The target was a DUF4258 domain-containing protein from the TACK group.

Target sequence: MLKYTKHGKRRAVERGISEDMILEAILEPTYAYYDLSTGATVVFKKLDEKHLLVVYSREEDEVKVITTFITSVAQELIDRKLKSSVWVRVK

Starting minibinder: MSVEEAEELQDDLFREVESMPNIDLDKVEKEIKAFFEGVIKELAKDYPEENVDNMGDFLMTNIDLFFSYLRKERAQ

All structures and outcomes here were computed, and none was measured in an experiment.

The first round tried N62R in binder helix 3, where the asparagine rested against target T38. The mutation was predicted to impair binding severely, so the starting design remained the current lead. No reliable complex emerged, perhaps because arginine was too long or too positive for a site near target K81.

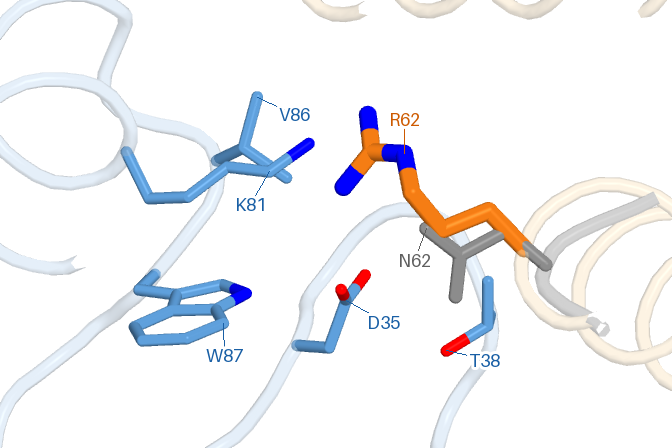
N62R overlaid on the earlier pose near target D35, T38 and K81, with the old side chain gray, the new one orange and target residues blue. These views use one predicted model apiece and draw its polar contacts as dashes; the text goes by what most predictions agree on, which may be fewer bonds.

Next came Y69K, replacing a helix 3 tyrosine that also touched target T38. With it, the modelled binder gripped the target far better and became the current lead. The lysine lay against target T38 and G39 and hydrogen bonded to the L36 backbone. A flexible chain may have suited this loop better than a broad ring.

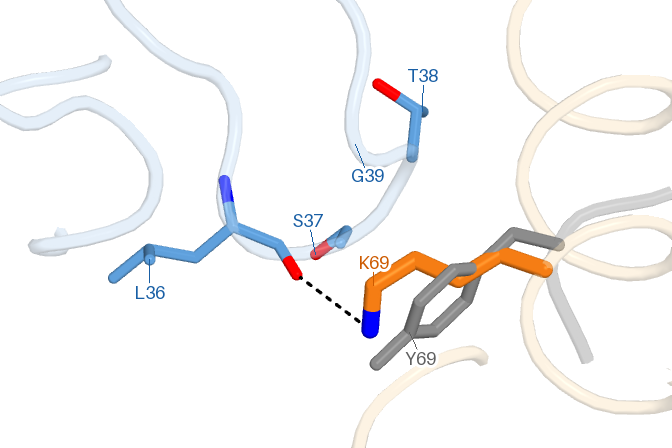
Y69K beside target L36, S37, T38 and G39.

N54W replaced a helix 3 asparagine that touched target F69 and hydrogen bonded to the I70 backbone. This variant was expected to bind much less strongly and was dropped. Its placement was uncertain, but tryptophan probably could not fit where a small amide had met the backbone.

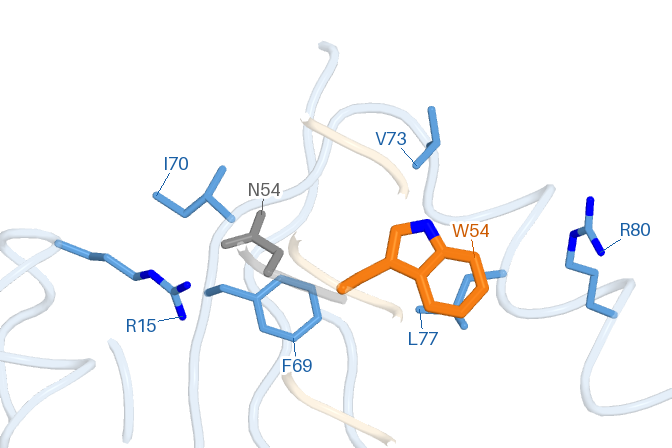
N54W near target F69, I70 and V73.

Round 4 combined F58Y/K69L. Binder F58, on helix 3, sat among target V55, F69, L77, K81 and W87, while binder K69 held the loop around target T38. The pair was predicted to disfavor complex formation heavily and was discarded. No dependable structure resulted. Burying a hydroxyl among hydrophobic groups can be costly, though this round alone could not separate the mutations.

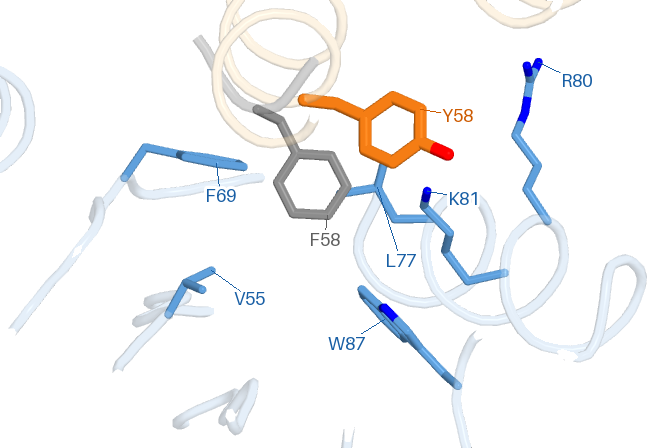
F58Y among target V55, F69, L77 and W87.

E8K/N51E changed two peripheral residues: E8 on helix 1 grazed target R80, and N51 on helix 3 grazed target V73. The target was predicted to find this a tighter partner, and both mutations joined the current lead. Binder K8 had no persistent contact and E51 still only brushed target V73. A like-charge approach between binder E4 and target E76 disappeared, but the contacts did not clearly explain the gain.

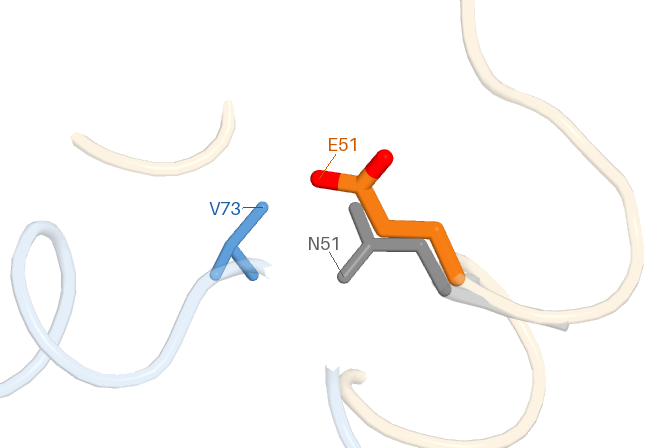
N51E beside target V73.

K69L was then tried alone, on a lysine now touching target T38 and G39. It made little difference to predicted binding, so lysine stayed. Leucine kept the contact with target T38. This suggested that F58Y had caused the loss in round 4, and that Y69K had helped mainly by removing tyrosine.

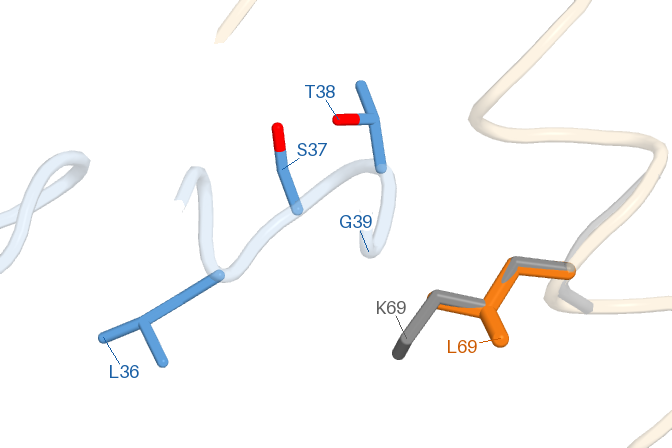
K69L next to target T38 and G39.

D57Y replaced a helix 3 aspartate that formed salt bridges with target R11 and R15 and hydrogen bonds with H7 and T67. The modelled binder gripped far worse and was set aside. Tyrosine leaned on target H7 and R11 but made none of those polar links, which probably accounted for the loss.

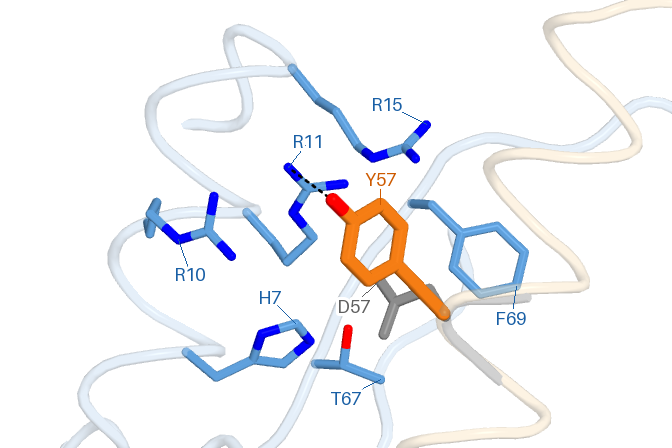
D57Y among target H7, R11, R15 and T67.

In T61H/R71K, both on helix 3, the threonine had touched target T67, while the arginine had no lasting partner. The variant was expected to bind much less strongly and was rejected. Histidine hydrogen bonded to target H7 and touched I66 and T67, but binder D57 lost its hold on target T67. The ring may have crowded its neighbor, although neither mutation was tested alone.

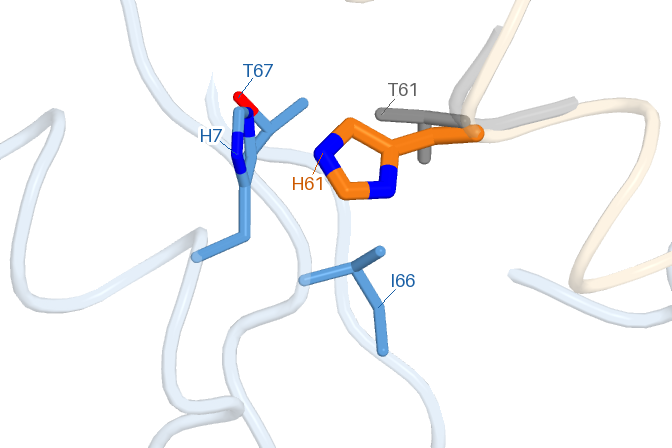
T61H near target H7, I66 and T67.

T61S removed a methyl group from that same threonine beside target T67. It left predicted complex formation essentially unaffected and was not kept. Serine only skimmed target H7, I66 and T67, so the methyl apparently contributed little.

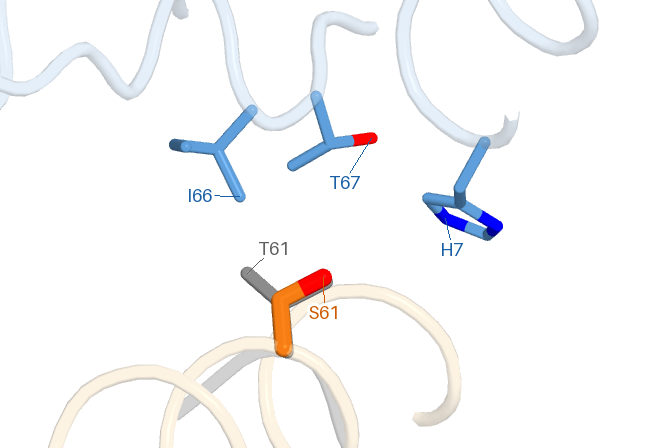
T61S near target H7, I66 and T67.

On helix 1, D11T replaced an aspartate that paired with target K81 and touched V86. By the computation, the target found this a roughly unchanged partner, and the current lead stood. Threonine still met target V86 but lost the salt bridge. Surface ion pairs compete with water, which may be why this one was dispensable.

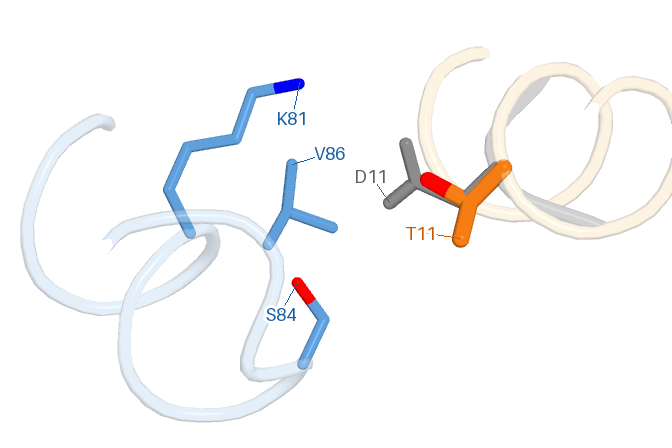
D11T beside target K81, S84 and V86.

F58Q/K72R changed the phenylalanine nestled among target V55, F69, L77 and W87, along with a helix 3 lysine that paired with target E59. The mutations made little difference to predicted binding and were not adopted. Glutamine still touched target F69 and L77, while arginine found no stable partner. Unless K72R masked a loss, the ring was not essential, perhaps because glutamine could pack its carbon chain while turning its polar end away.

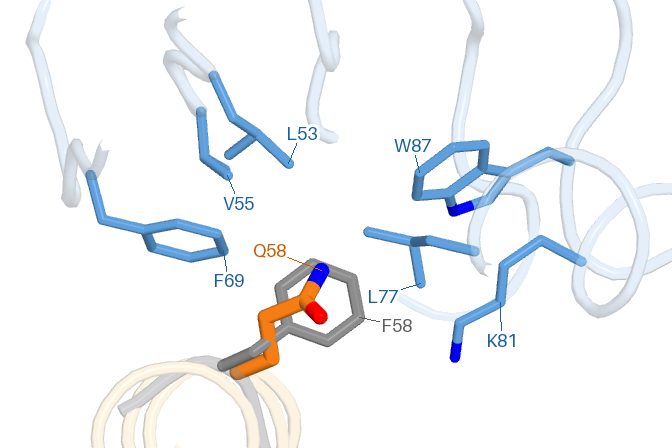
F58Q among target V55, F69, L77 and W87.

N54T/D57S altered both the asparagine bonded to the target I70 backbone and the aspartate bridging target R11 and R15. The predicted grip was far worse, and the pair was dropped. No trustworthy pose remained. Short, neutral hydroxyl side chains probably could not rebuild that polar network, though each mutation's share was unknown.

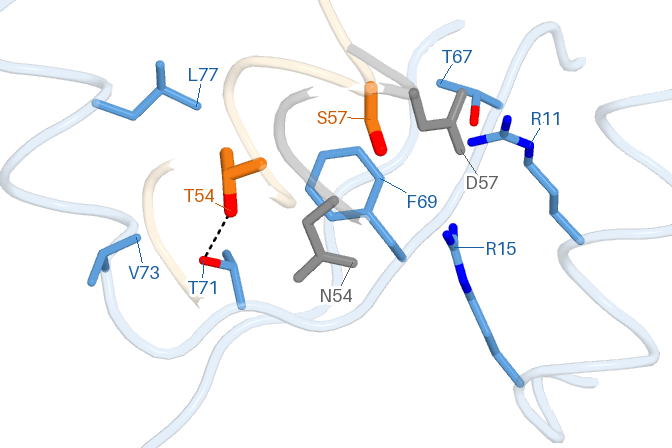
N54T/D57S near target R11, R15, T67 and F69.

E50I replaced a helix 3 glutamate that only brushed target I70. The variant was expected to bind about as strongly, leaving the current lead in place. Isoleucine made no consistent contact, so this position was probably too peripheral to reward a hydrophobic group.

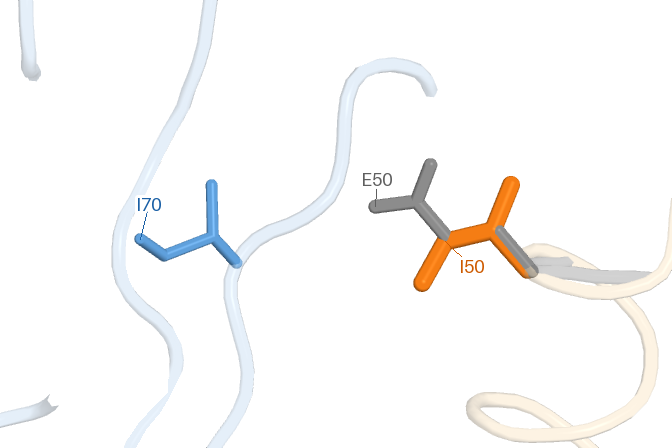
E50I near target I70.

E4R reversed the charge of a helix 1 residue lying against target R80. Computed complex formation was about the same, and glutamate stayed. Arginine also lay against target R80, suggesting that charge mattered little there.

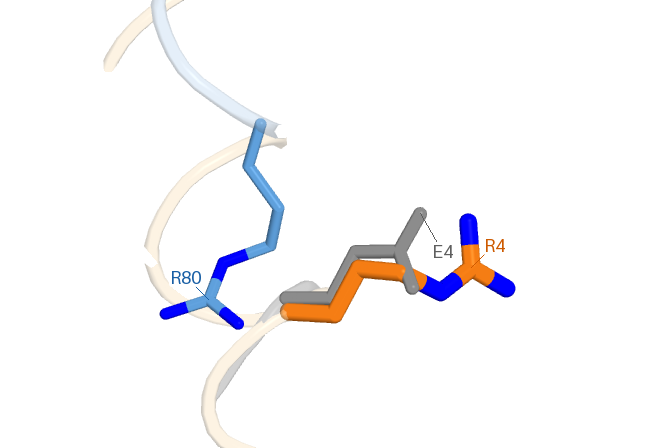
E4R beside target R80.

One helical turn along, E7V replaced a glutamate that formed a salt bridge with target R80. The target was predicted to find this a tighter partner, and it became the current lead. Valine nestled against target L77, R80 and K81. Binder V3 also reached target V73 and E76, and the binder E4 backbone hydrogen bonded to target E76. Nonpolar packing, including against the long stems of arginine and lysine, was apparently worth more than the ion pair.

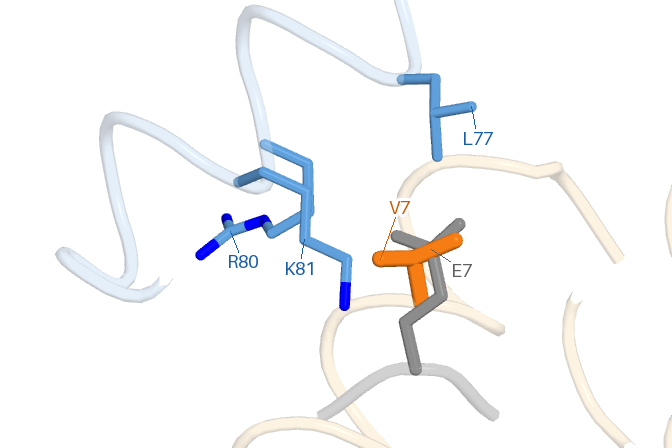
E7V among target L77, R80 and K81.

S2K/D57Q changed a loop serine that grazed target E76 and the aspartate held by target H7, R11, R15 and T67. The pair was predicted to impair binding and was not kept. Lysine still hardly reached target E76. Glutamine hydrogen bonded to target R15 and T67 but could not form salt bridges, making the lost charge a plausible but unisolated cause.

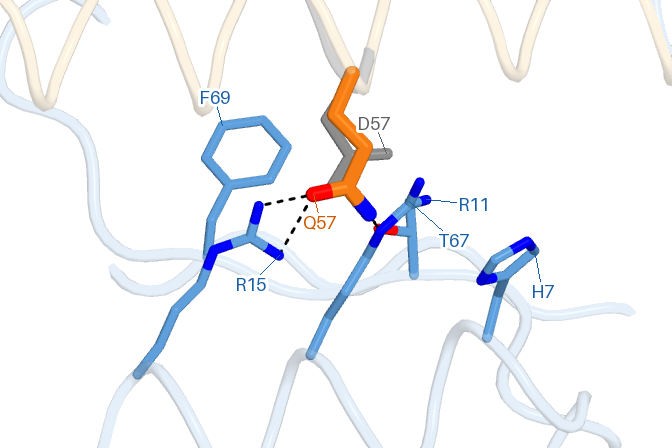
D57Q among target H7, R11, R15 and T67.

N62Q lengthened the asparagine against target T38 by one methylene. The modelled binder gripped about the same, so asparagine stayed. Glutamine exchanged that contact for a hydrogen bond to target D35. The site seemed to accept a slightly longer neutral amide, in contrast to arginine.

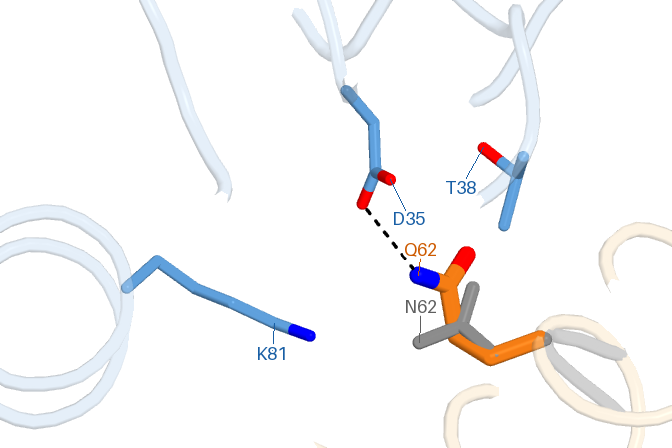
N62Q near target D35, T38 and K81.

D53Y/F58I replaced a helix 3 aspartate paired with target R11 and R15, plus the phenylalanine in the target's hydrophobic patch. This was predicted to disfavor complex formation greatly and was discarded. Tyrosine hydrogen bonded to target R11 and E14 without the salt bridges, and isoleucine reached only target F69. Lost charge, thinner packing or both could have been responsible.

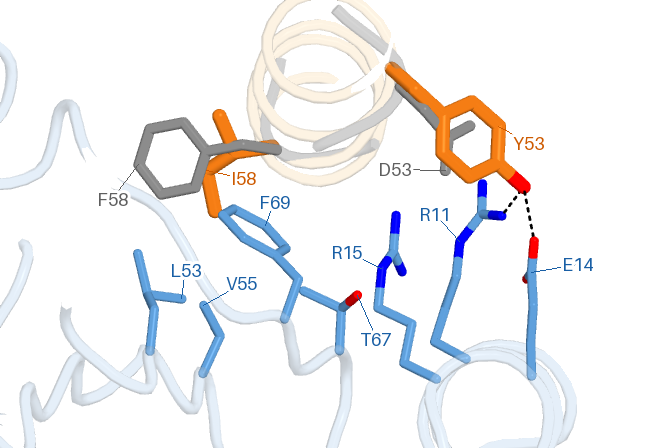
D53Y/F58I near target R11, E14, R15 and F69.

D53R/N54A changed that same arginine-paired aspartate and the asparagine bonded to the target I70 backbone. The variant was expected to bind less strongly and was dropped. Binder R53 scarcely touched target R15, while alanine kept contact with target F69 but lost the hydrogen bond. Charge repulsion and the missing bond may both have contributed.

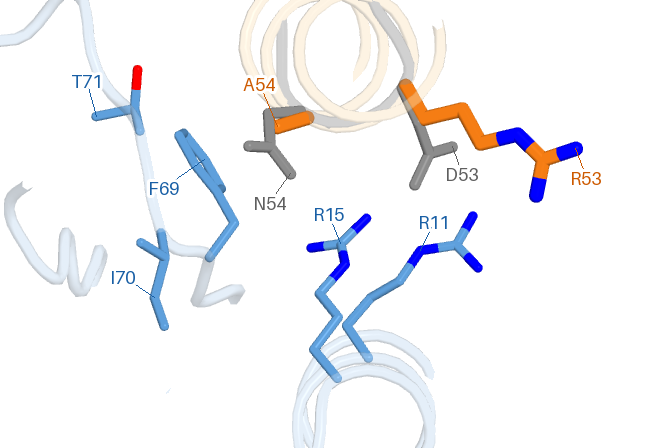
D53R/N54A near target R11, R15, F69 and I70.

The best design overall carried E7V/E8K/N51E/Y69K. It had a confidently modelled interface and was predicted to bind far better than the start.

Final sequence: MSVEEAVKLQDDLFREVESMPNIDLDKVEKEIKAFFEGVIKELAKDYPEEEVDNMGDFLMTNIDLFFSKLRKERAQ

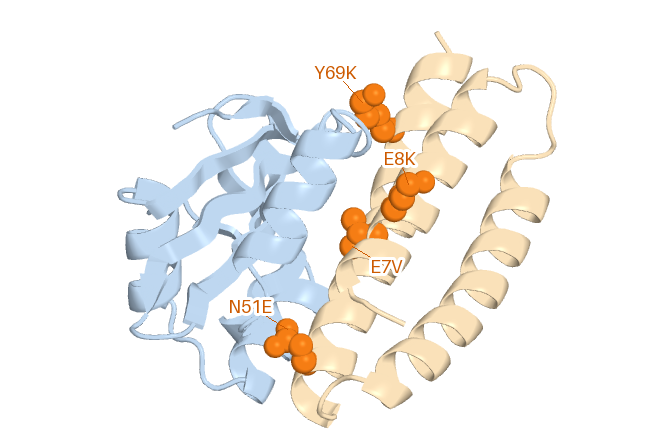
The final complex, with the target pale blue, the binder pale orange and side chains that differ from the start as orange spheres.

The predictions favored a polar core on binder helix 3: acidic D53 and D57 facing target R11 and R15, and the small amide of N54 meeting the target I70 backbone. The evidence was firmest for D57, since D53 was only changed in pairs. Binder F58 covered the patch around target V55, F69, L77 and W87. A variant with glutamine there held up, while those with tyrosine or isoleucine fared poorly, each alongside another mutation.

Around that core, they favored valine at binder position 7 against target L77, R80 and K81, a small residue at binder 61, a neutral amide at 62, and lysine or leucine over tyrosine at 69. Binder K8 and E51 helped as a pair, with E51 hydrogen bonding to target T71 and S72 in the final model. Binder positions 4, 11 and 50 tolerated the changes tried. The predictions argued against bulky rings at 54, 57 and probably 61, arginine at 62, and removing the negative charge opposite target R11 and R15.